Target, antibiotic biosynthesis monooxygenase: MTYITNVFHMTVEPEALEEFKGLIAQIIALSNKEPETLIYEYSLGQDGRSVHIVERYLTDGVLPHVENTFGPFAERFLKLATIHALYVYGEPPADLRAKLQSFGAVFLAPLAGFARATVAA

Starting binder, a nanobody (VHH): QLQLVETGGGLVKPGGSLRLSCVVSGFTISIANMAWVRQAPGKELEWVSSIIVVWGITYYEDSVKGRFTISTDNAKNTLYLQMSSLKPEDTAVYYCARTEGLYPGARISHWGQGTQVTVSS

In silico complex, binder last:
Amino acid sequence: MTYITNVFHMTVEPEALEEFKGLIAQIIALSNKEPETLIYEYSLGQDGRSVHIVERYLTDGVLPHVENTFGPFAERFLKLATIHALYVYGEPPADLRAKLQSFGAVFLAPLAGFARATVAA
Amino acid sequence: QLQLVETGGGLVKPGGSLRLSCVVSGFTISIANMAWVRQAPGKELEWVSSIIVVWGITYYEDSVKGRFTISTDNAKNTLYLQMSSLKPEDTAVYYCARTEGLYPGARISHWGQGTQVTVSS
Repeated sequence: MTYITNVFHMTVEPEALEEFKGLIAQIIALSNKEPETLIYEYSLGQDGRSVHIVERYLTDGVLPHVENTFGPFAERFLKLATIHALYVYGEPPADLRAKLQSFGAVFLAPLAGFARATVAA
Repeated sequence: QLQLVETGGGLVKPGGSLRLSCVVSGFTISIANMAWVRQAPGKELEWVSSIIVVWGITYYEDSVKGRFTISTDNAKNTLYLQMSSLKPEDTAVYYCARTEGLYPGARISHWGQGTQVTVSS
């Protein structure tokens, strides 16, 4: 299995944060139904405005998430949040790489390490 | 290999209209982020308008809002700028640009040779 991990760095102004939480709750609920979306987590910094997203997909799951799941929310999302950086880990195929490049991605190829498979209870 | 070719500039009277076109080759516009930038004689480059093509999200510099419309024809791999209510201060060389980022003023990776727009009595 080949993973693509995306990390977004963004800001959400404090006055927009409650509306942003409501929006991302909808996106998270839909993302949770995607079998190829393995991690989809938003985290808030101690400054109360820095937001990071950590996303992990099976490679074929990235474009359906971007186009079909996120697409209907994209305009409102970008009015509420300012994206400063996107870091992409893995080896995306050429078409996916080109799309992520258009989003301003910085690509990092695997150097060393592992991802542990989910342990059944 | 990547080419962006602007056309449609010319001389127009104040209050007139022009449509600029940018034919793109070497990449698929439907997966890109695109912009129009301009440079008046002796002035710095000024961002005019941007489009995140995958979601159809558009941005405009304040002085052109309501007068200019950015759009694409993905089948023709072409970016447009419909300009109306033109003013002498719109006189500039207009460049089509490919950008990398999800915000207005994102970094330009490629741009064309430009097309002259002159608004004059």

The site lay mainly on two helical stretches of the target, V66 to L78 and A98 to F103, with strand residues F8, I83 and H84 alongside. Numbering is sequential along each chain, not by an antibody scheme. All structures and binding outcomes here were computed, and none was measured.

At the start, binder I31 and N33 in CDR1 met the helix carrying target S102. In CDR2, binder V54 rested on target F103, while binder W55 and I57 covered the other helical stretch. In CDR3, binder E100, G101 and L102 faced target Q101, S102 and F103.

Design 1 combined T99S and L102A in CDR3. With both in place, the target was predicted to be engaged far worse than by the starting binder. Binder T99 had only grazed target S102, whereas binder L102 had packed against target F103. The variant could not be placed reliably on the target. Trimming leucine to a methyl group probably removed useful hydrophobic contact, though the two edits were not separated.

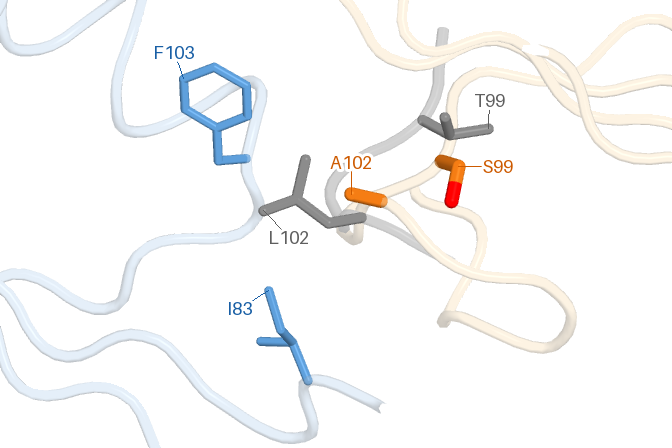
Binder edits L102A and T99S near target I83 and F103, with old side chains in gray, new ones in orange and target residues in blue. Throughout, dashed lines are the polar contacts of just the one model drawn; the text goes by what most predictions agree on, which may be fewer bonds.

Design 2 carried N33M in CDR1. After this edit, the binder showed a large loss in predicted affinity relative to the start. Binder N33 had lain against target S102 and hydrogen-bonded to its backbone, and with methionine no dependable binding mode emerged. A longer side chain without the amide cannot keep that bond, a likely reason for the loss.

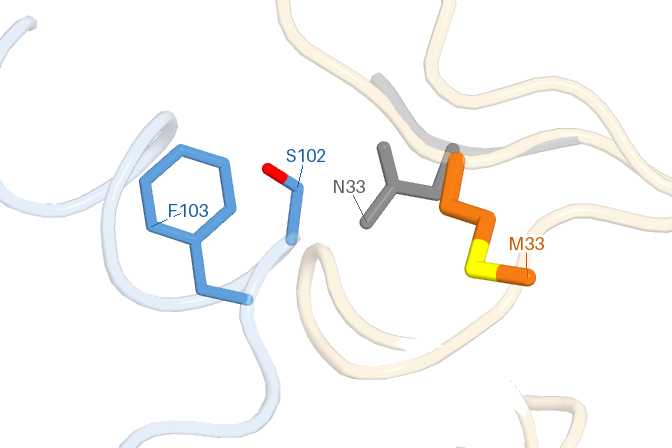
Binder edit N33M, laid onto the earlier design's pose, beside target S102 and F103.

Design 3, Y103Q in CDR3, amounted to a large improvement in predicted binding. The tyrosine had only brushed target I83, and the glutamine made similarly faint contact with target T82 and I83. These contacts did not explain the gain, although a slimmer, flexible polar side chain may suit this edge of the site better than a ring. Y103Q was carried forward.

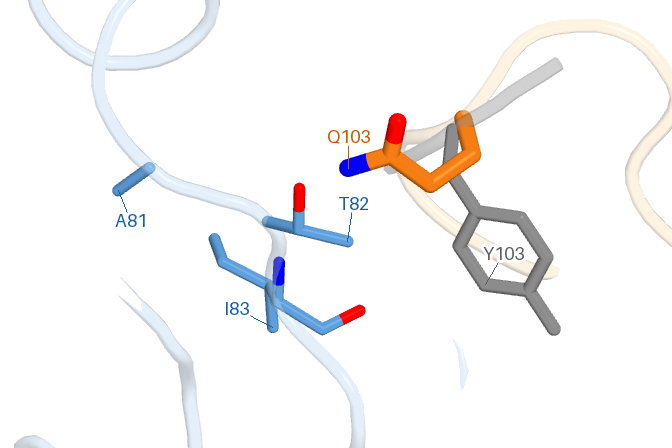
Binder edit Y103Q beside target A81, T82 and I83.

Design 4 made the edit A32N in CDR1. The computed outcome for binding was essentially no change from the best design so far. Alanine and asparagine both just reached target S102, which suggested that the added amide found little to do. The edit was not kept.

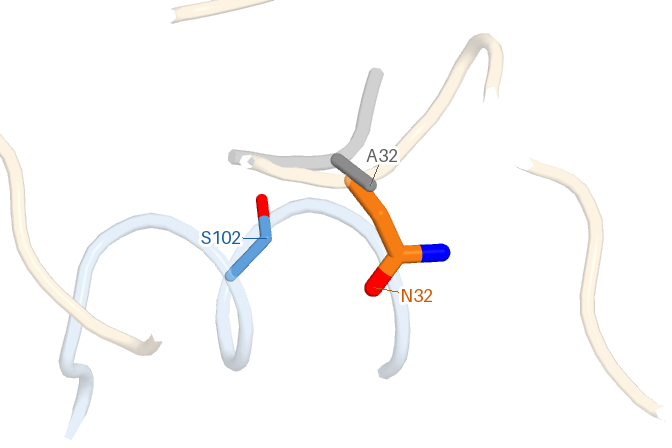
Binder edit A32N next to target S102.

Design 5 introduced I57V in CDR2. With it in place, modelled engagement of the target was better than for the best design so far. Isoleucine had packed against target A74 and E75. Valine kept both and added target L78, while binder L102 gained contact with target I83. Removing one carbon while keeping a branched, hydrophobic shape may have let the loops settle closer. I57V was kept alongside Y103Q.

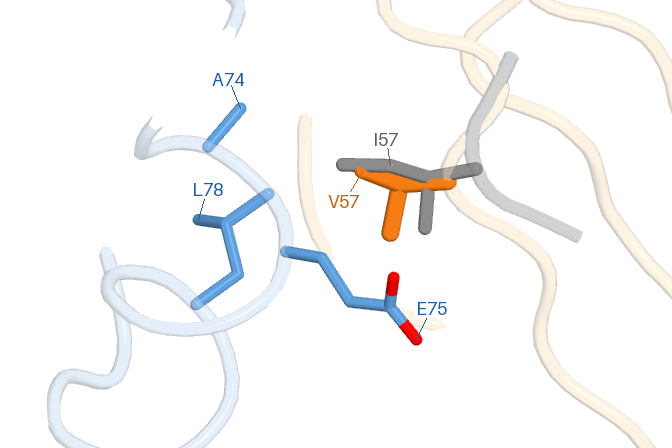
Binder edit I57V with target A74, E75 and L78.

Design 6 paired W55H in CDR2 with E100Y in CDR3. After these edits, predicted affinity fell far below that of the best design so far. Binder W55 had spread across target V66, F70, G71, A74, L78 and F103 and hydrogen-bonded to the backbone of V66. Binder E100 had hydrogen-bonded to target Q101. No convincing complex was obtained for the variant. The smaller, more polar histidine probably covered the hydrophobic patch poorly, but replacing the glutamate could also have contributed.

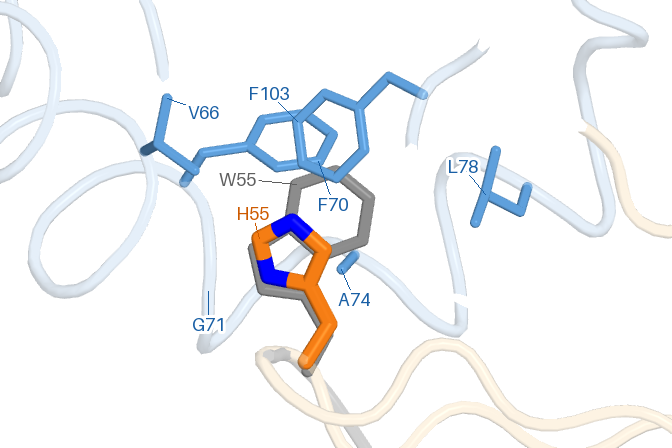
Binder edit W55H, laid onto the earlier design's pose, among target V66, F70, G71, A74, L78 and F103.

Design 7, S109T in CDR3, came out as a neutral change in predicted binding. Neither serine nor threonine made lasting contact with the target, so the extra methyl group presumably had nothing to act on. It was not carried forward.

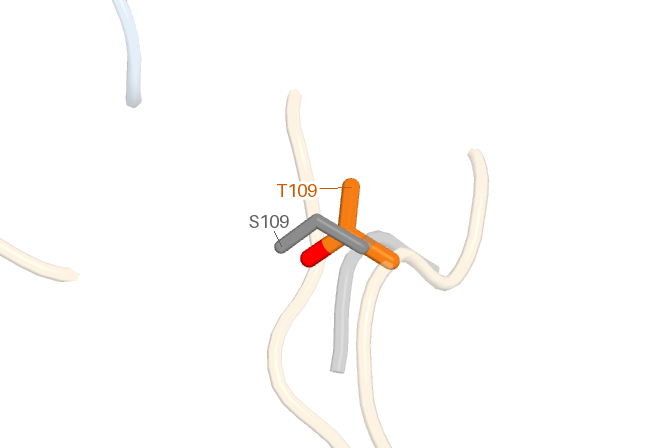
Binder edit S109T, with no target residue close enough to be drawn.

Design 8 made two edits, I52L in CDR2 and Q103N in CDR3. The outcome for computed binding was a decline from the best design so far. Binder position 52 only skimmed target L78 with either side chain. Binder N103 formed a hydrogen bond to the backbone of target I83, a residue the glutamine had scarcely reached. The contacts therefore did not account for the decline, and a new hydrogen bond was no guarantee of a better design. Both edits were dropped.

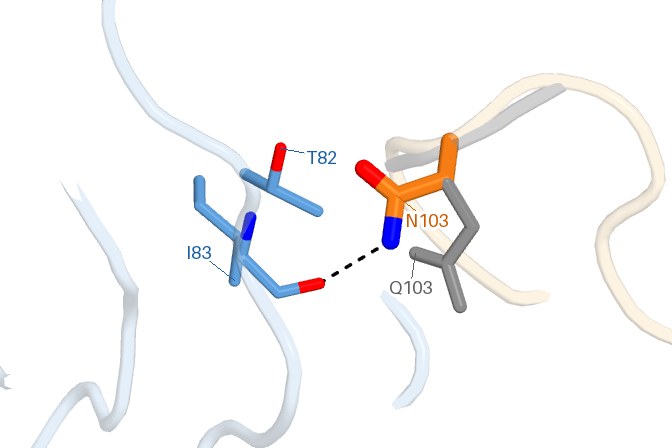
Binder edit Q103N beside target T82 and I83.

Design 9 carried L102M in CDR3. With methionine there, the target was predicted to be held less well than by the best design so far, which stayed unchanged. Both side chains packed against target I83 and F103, so the partners alone gave no explanation. Branched leucine may fit that surface more snugly, and flexible methionine may give up more freedom on binding.

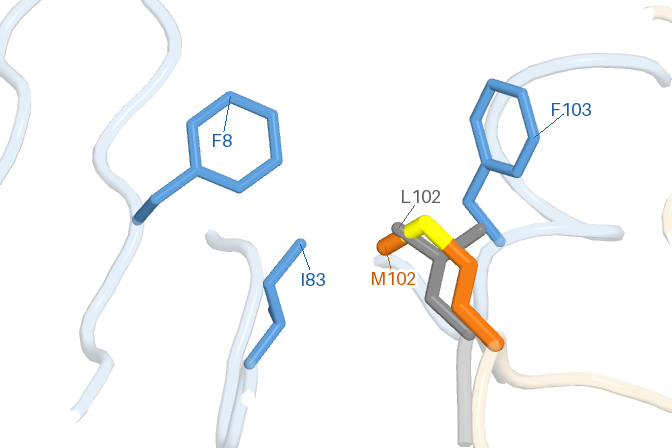
Binder edit L102M with target F8, I83 and F103.

Design 10 placed L102W at the same position. After this edit, the binder showed a large loss in modelled affinity relative to the best design so far. Tryptophan retained target I83 and F103 and reached target F8 as well, but binder N33 no longer packed against target S102. The bulky ring may have disturbed the neighbouring fit. Leucine stayed.

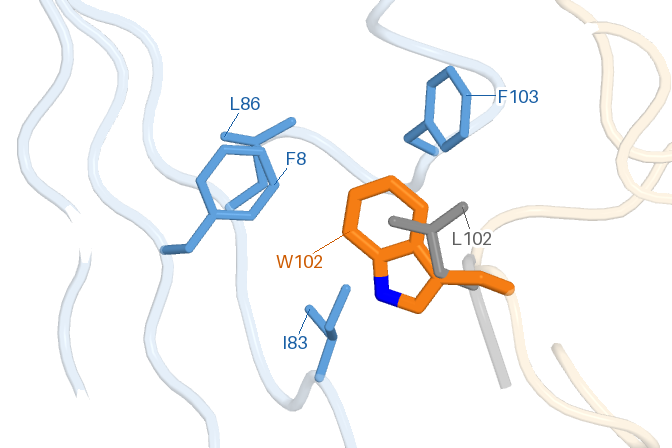
Binder edit L102W with target F8, I83, L86 and F103.

Design 11, N33I in CDR1 with Q103R in CDR3, was a large setback for predicted binding and gave no trustworthy bound structure. Isoleucine could not supply the side-chain hydrogen bond from binder N33 to the backbone of target S102, and arginine put a charge where glutamine had lightly touched target I83. The result of N33M suggested that losing the asparagine could be enough, but the arginine's share remained unknown. Neither edit was kept.

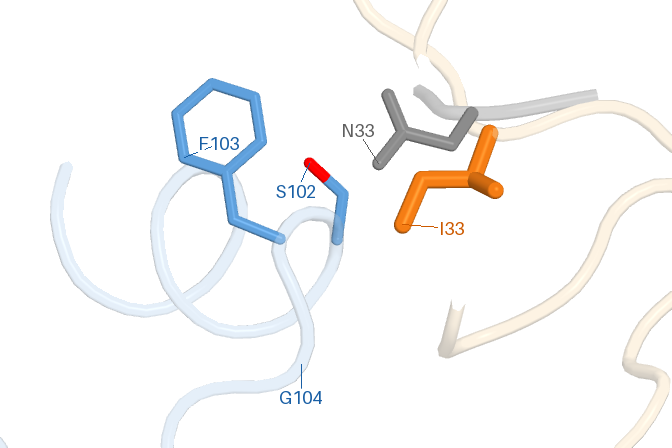
Binder edit N33I beside target S102, F103 and G104.

Design 12 made the edit G101Q in CDR3. The predicted outcome for binding was a steep decline from the best design so far. Binder G101 had formed a backbone-to-backbone hydrogen bond with target S102. Glutamine left only a glancing contact there, and binder L102 lost its packing on target I83. Glycine, having no side chain, probably allowed the close approach or loop shape that this bond needs, and it was retained.

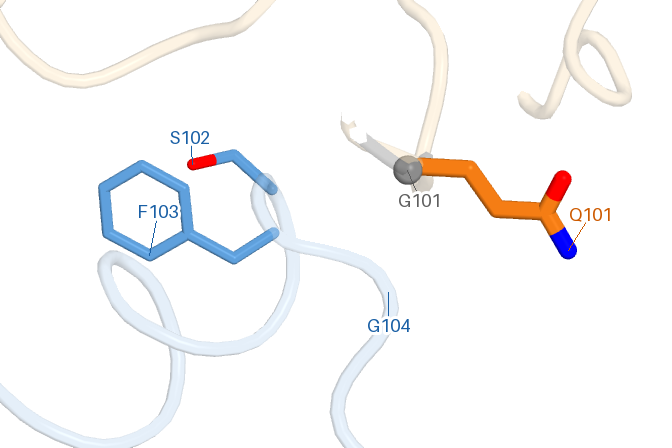
Binder edit G101Q near target S102, F103 and G104.

Design 13 introduced W55L in CDR2. With it in place, computed engagement was far worse than for the best design so far, and the variant had no reliable placement. Leucine is hydrophobic, but probably too small to span the patch from target V66 and F70 to L78 and F103. It also lacks a ring NH to donate to the backbone of target V66. Tryptophan stayed.

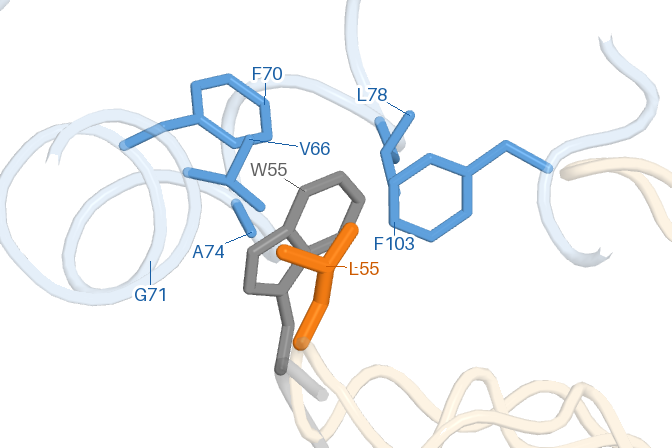
Binder edit W55L among target V66, F70, G71, A74, L78 and F103.

Design 14 combined I31L in CDR1 with L102G in CDR3. After these edits, expected affinity was far lower than for the best design so far. Binder I31 had packed against target A98 and K99, with a backbone hydrogen bond to target S102, and L31 kept only the K99 contact. Binder G102 lost hold of target I83 and F103, and binder E100 lost its bond to target Q101. Binder Q103 gained packing on target L78 and hydrogen bonds to the backbones of target L78 and A81, which suggested a shifted loop that did not compensate. Neither edit could be blamed alone, and both were dropped.

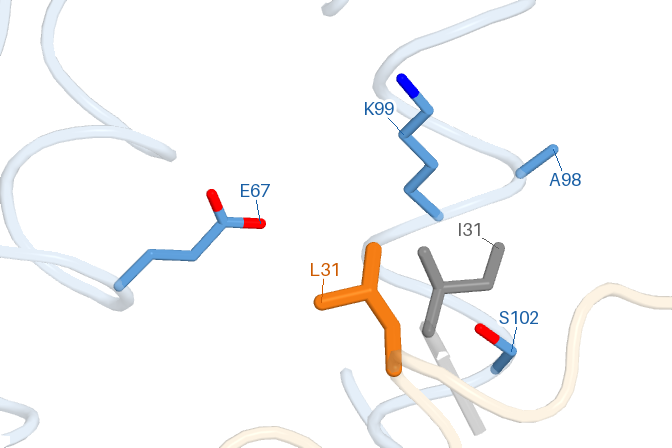
Binder edit I31L with target E67, A98, K99 and S102.

Design 15, V53T in CDR2 with G105R in CDR3, was an improvement in predicted binding over the best design so far. Neither position made steady contact with the target before or after. Elsewhere, binder Q103 gained a hydrogen bond to the backbone of target I83, and binder N33 stopped packing against target S102 while keeping its hydrogen bond. An indirect effect on loop shape was plausible, but could not be assigned to either edit. Both were kept.

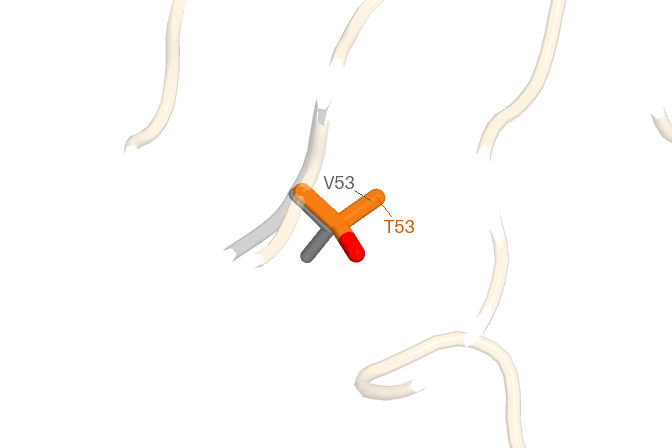
Binder edit V53T, with no target residue near enough to be drawn.

Design 15 was the best overall. It carried V53T, I57V, Y103Q and G105R, and was predicted to bind far better than the start.

Final binder: QLQLVETGGGLVKPGGSLRLSCVVSGFTISIANMAWVRQAPGKELEWVSSIITVWGVTYYEDSVKGRFTISTDNAKNTLYLQMSSLKPEDTAVYYCARTEGLQPRARISHWGQGTQVTVSS

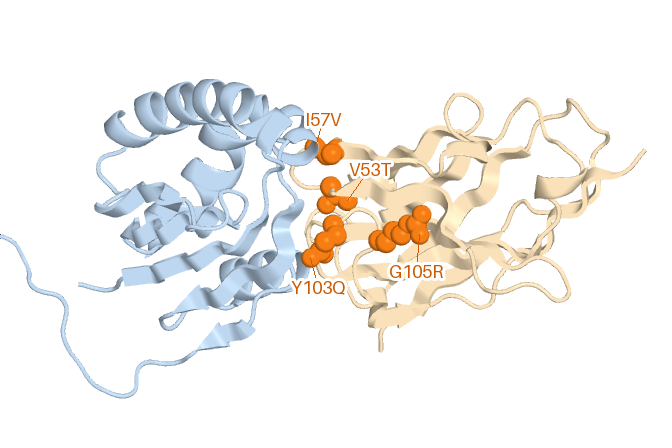
The whole final complex, with the target in pale blue, the binder in pale orange and the side chains that differ from the start as orange spheres.

The predictions favored a binder that covered the target's hydrophobic surface with well-sized side chains and hydrogen-bonded to its backbone. Binder position 55 did best as tryptophan, spanning the patch from target V66 to F103, and binder position 102 as leucine, against target I83 and F103. Around target S102, the preferred binder residues were asparagine at 33 and glycine at 101. Binder I31 and E100 contacted the same helix, though neither was edited alone.

At the margins, the predictions favored valine over isoleucine at binder position 57, glutamine over tyrosine at 103, and T53 with R105 as a pair, while the edits at 32 and 109 made little difference. They argued against smaller side chains at 55, hydrophobic replacements at 33, added bulk at 101, and anything much smaller, larger or more flexible than leucine at 102.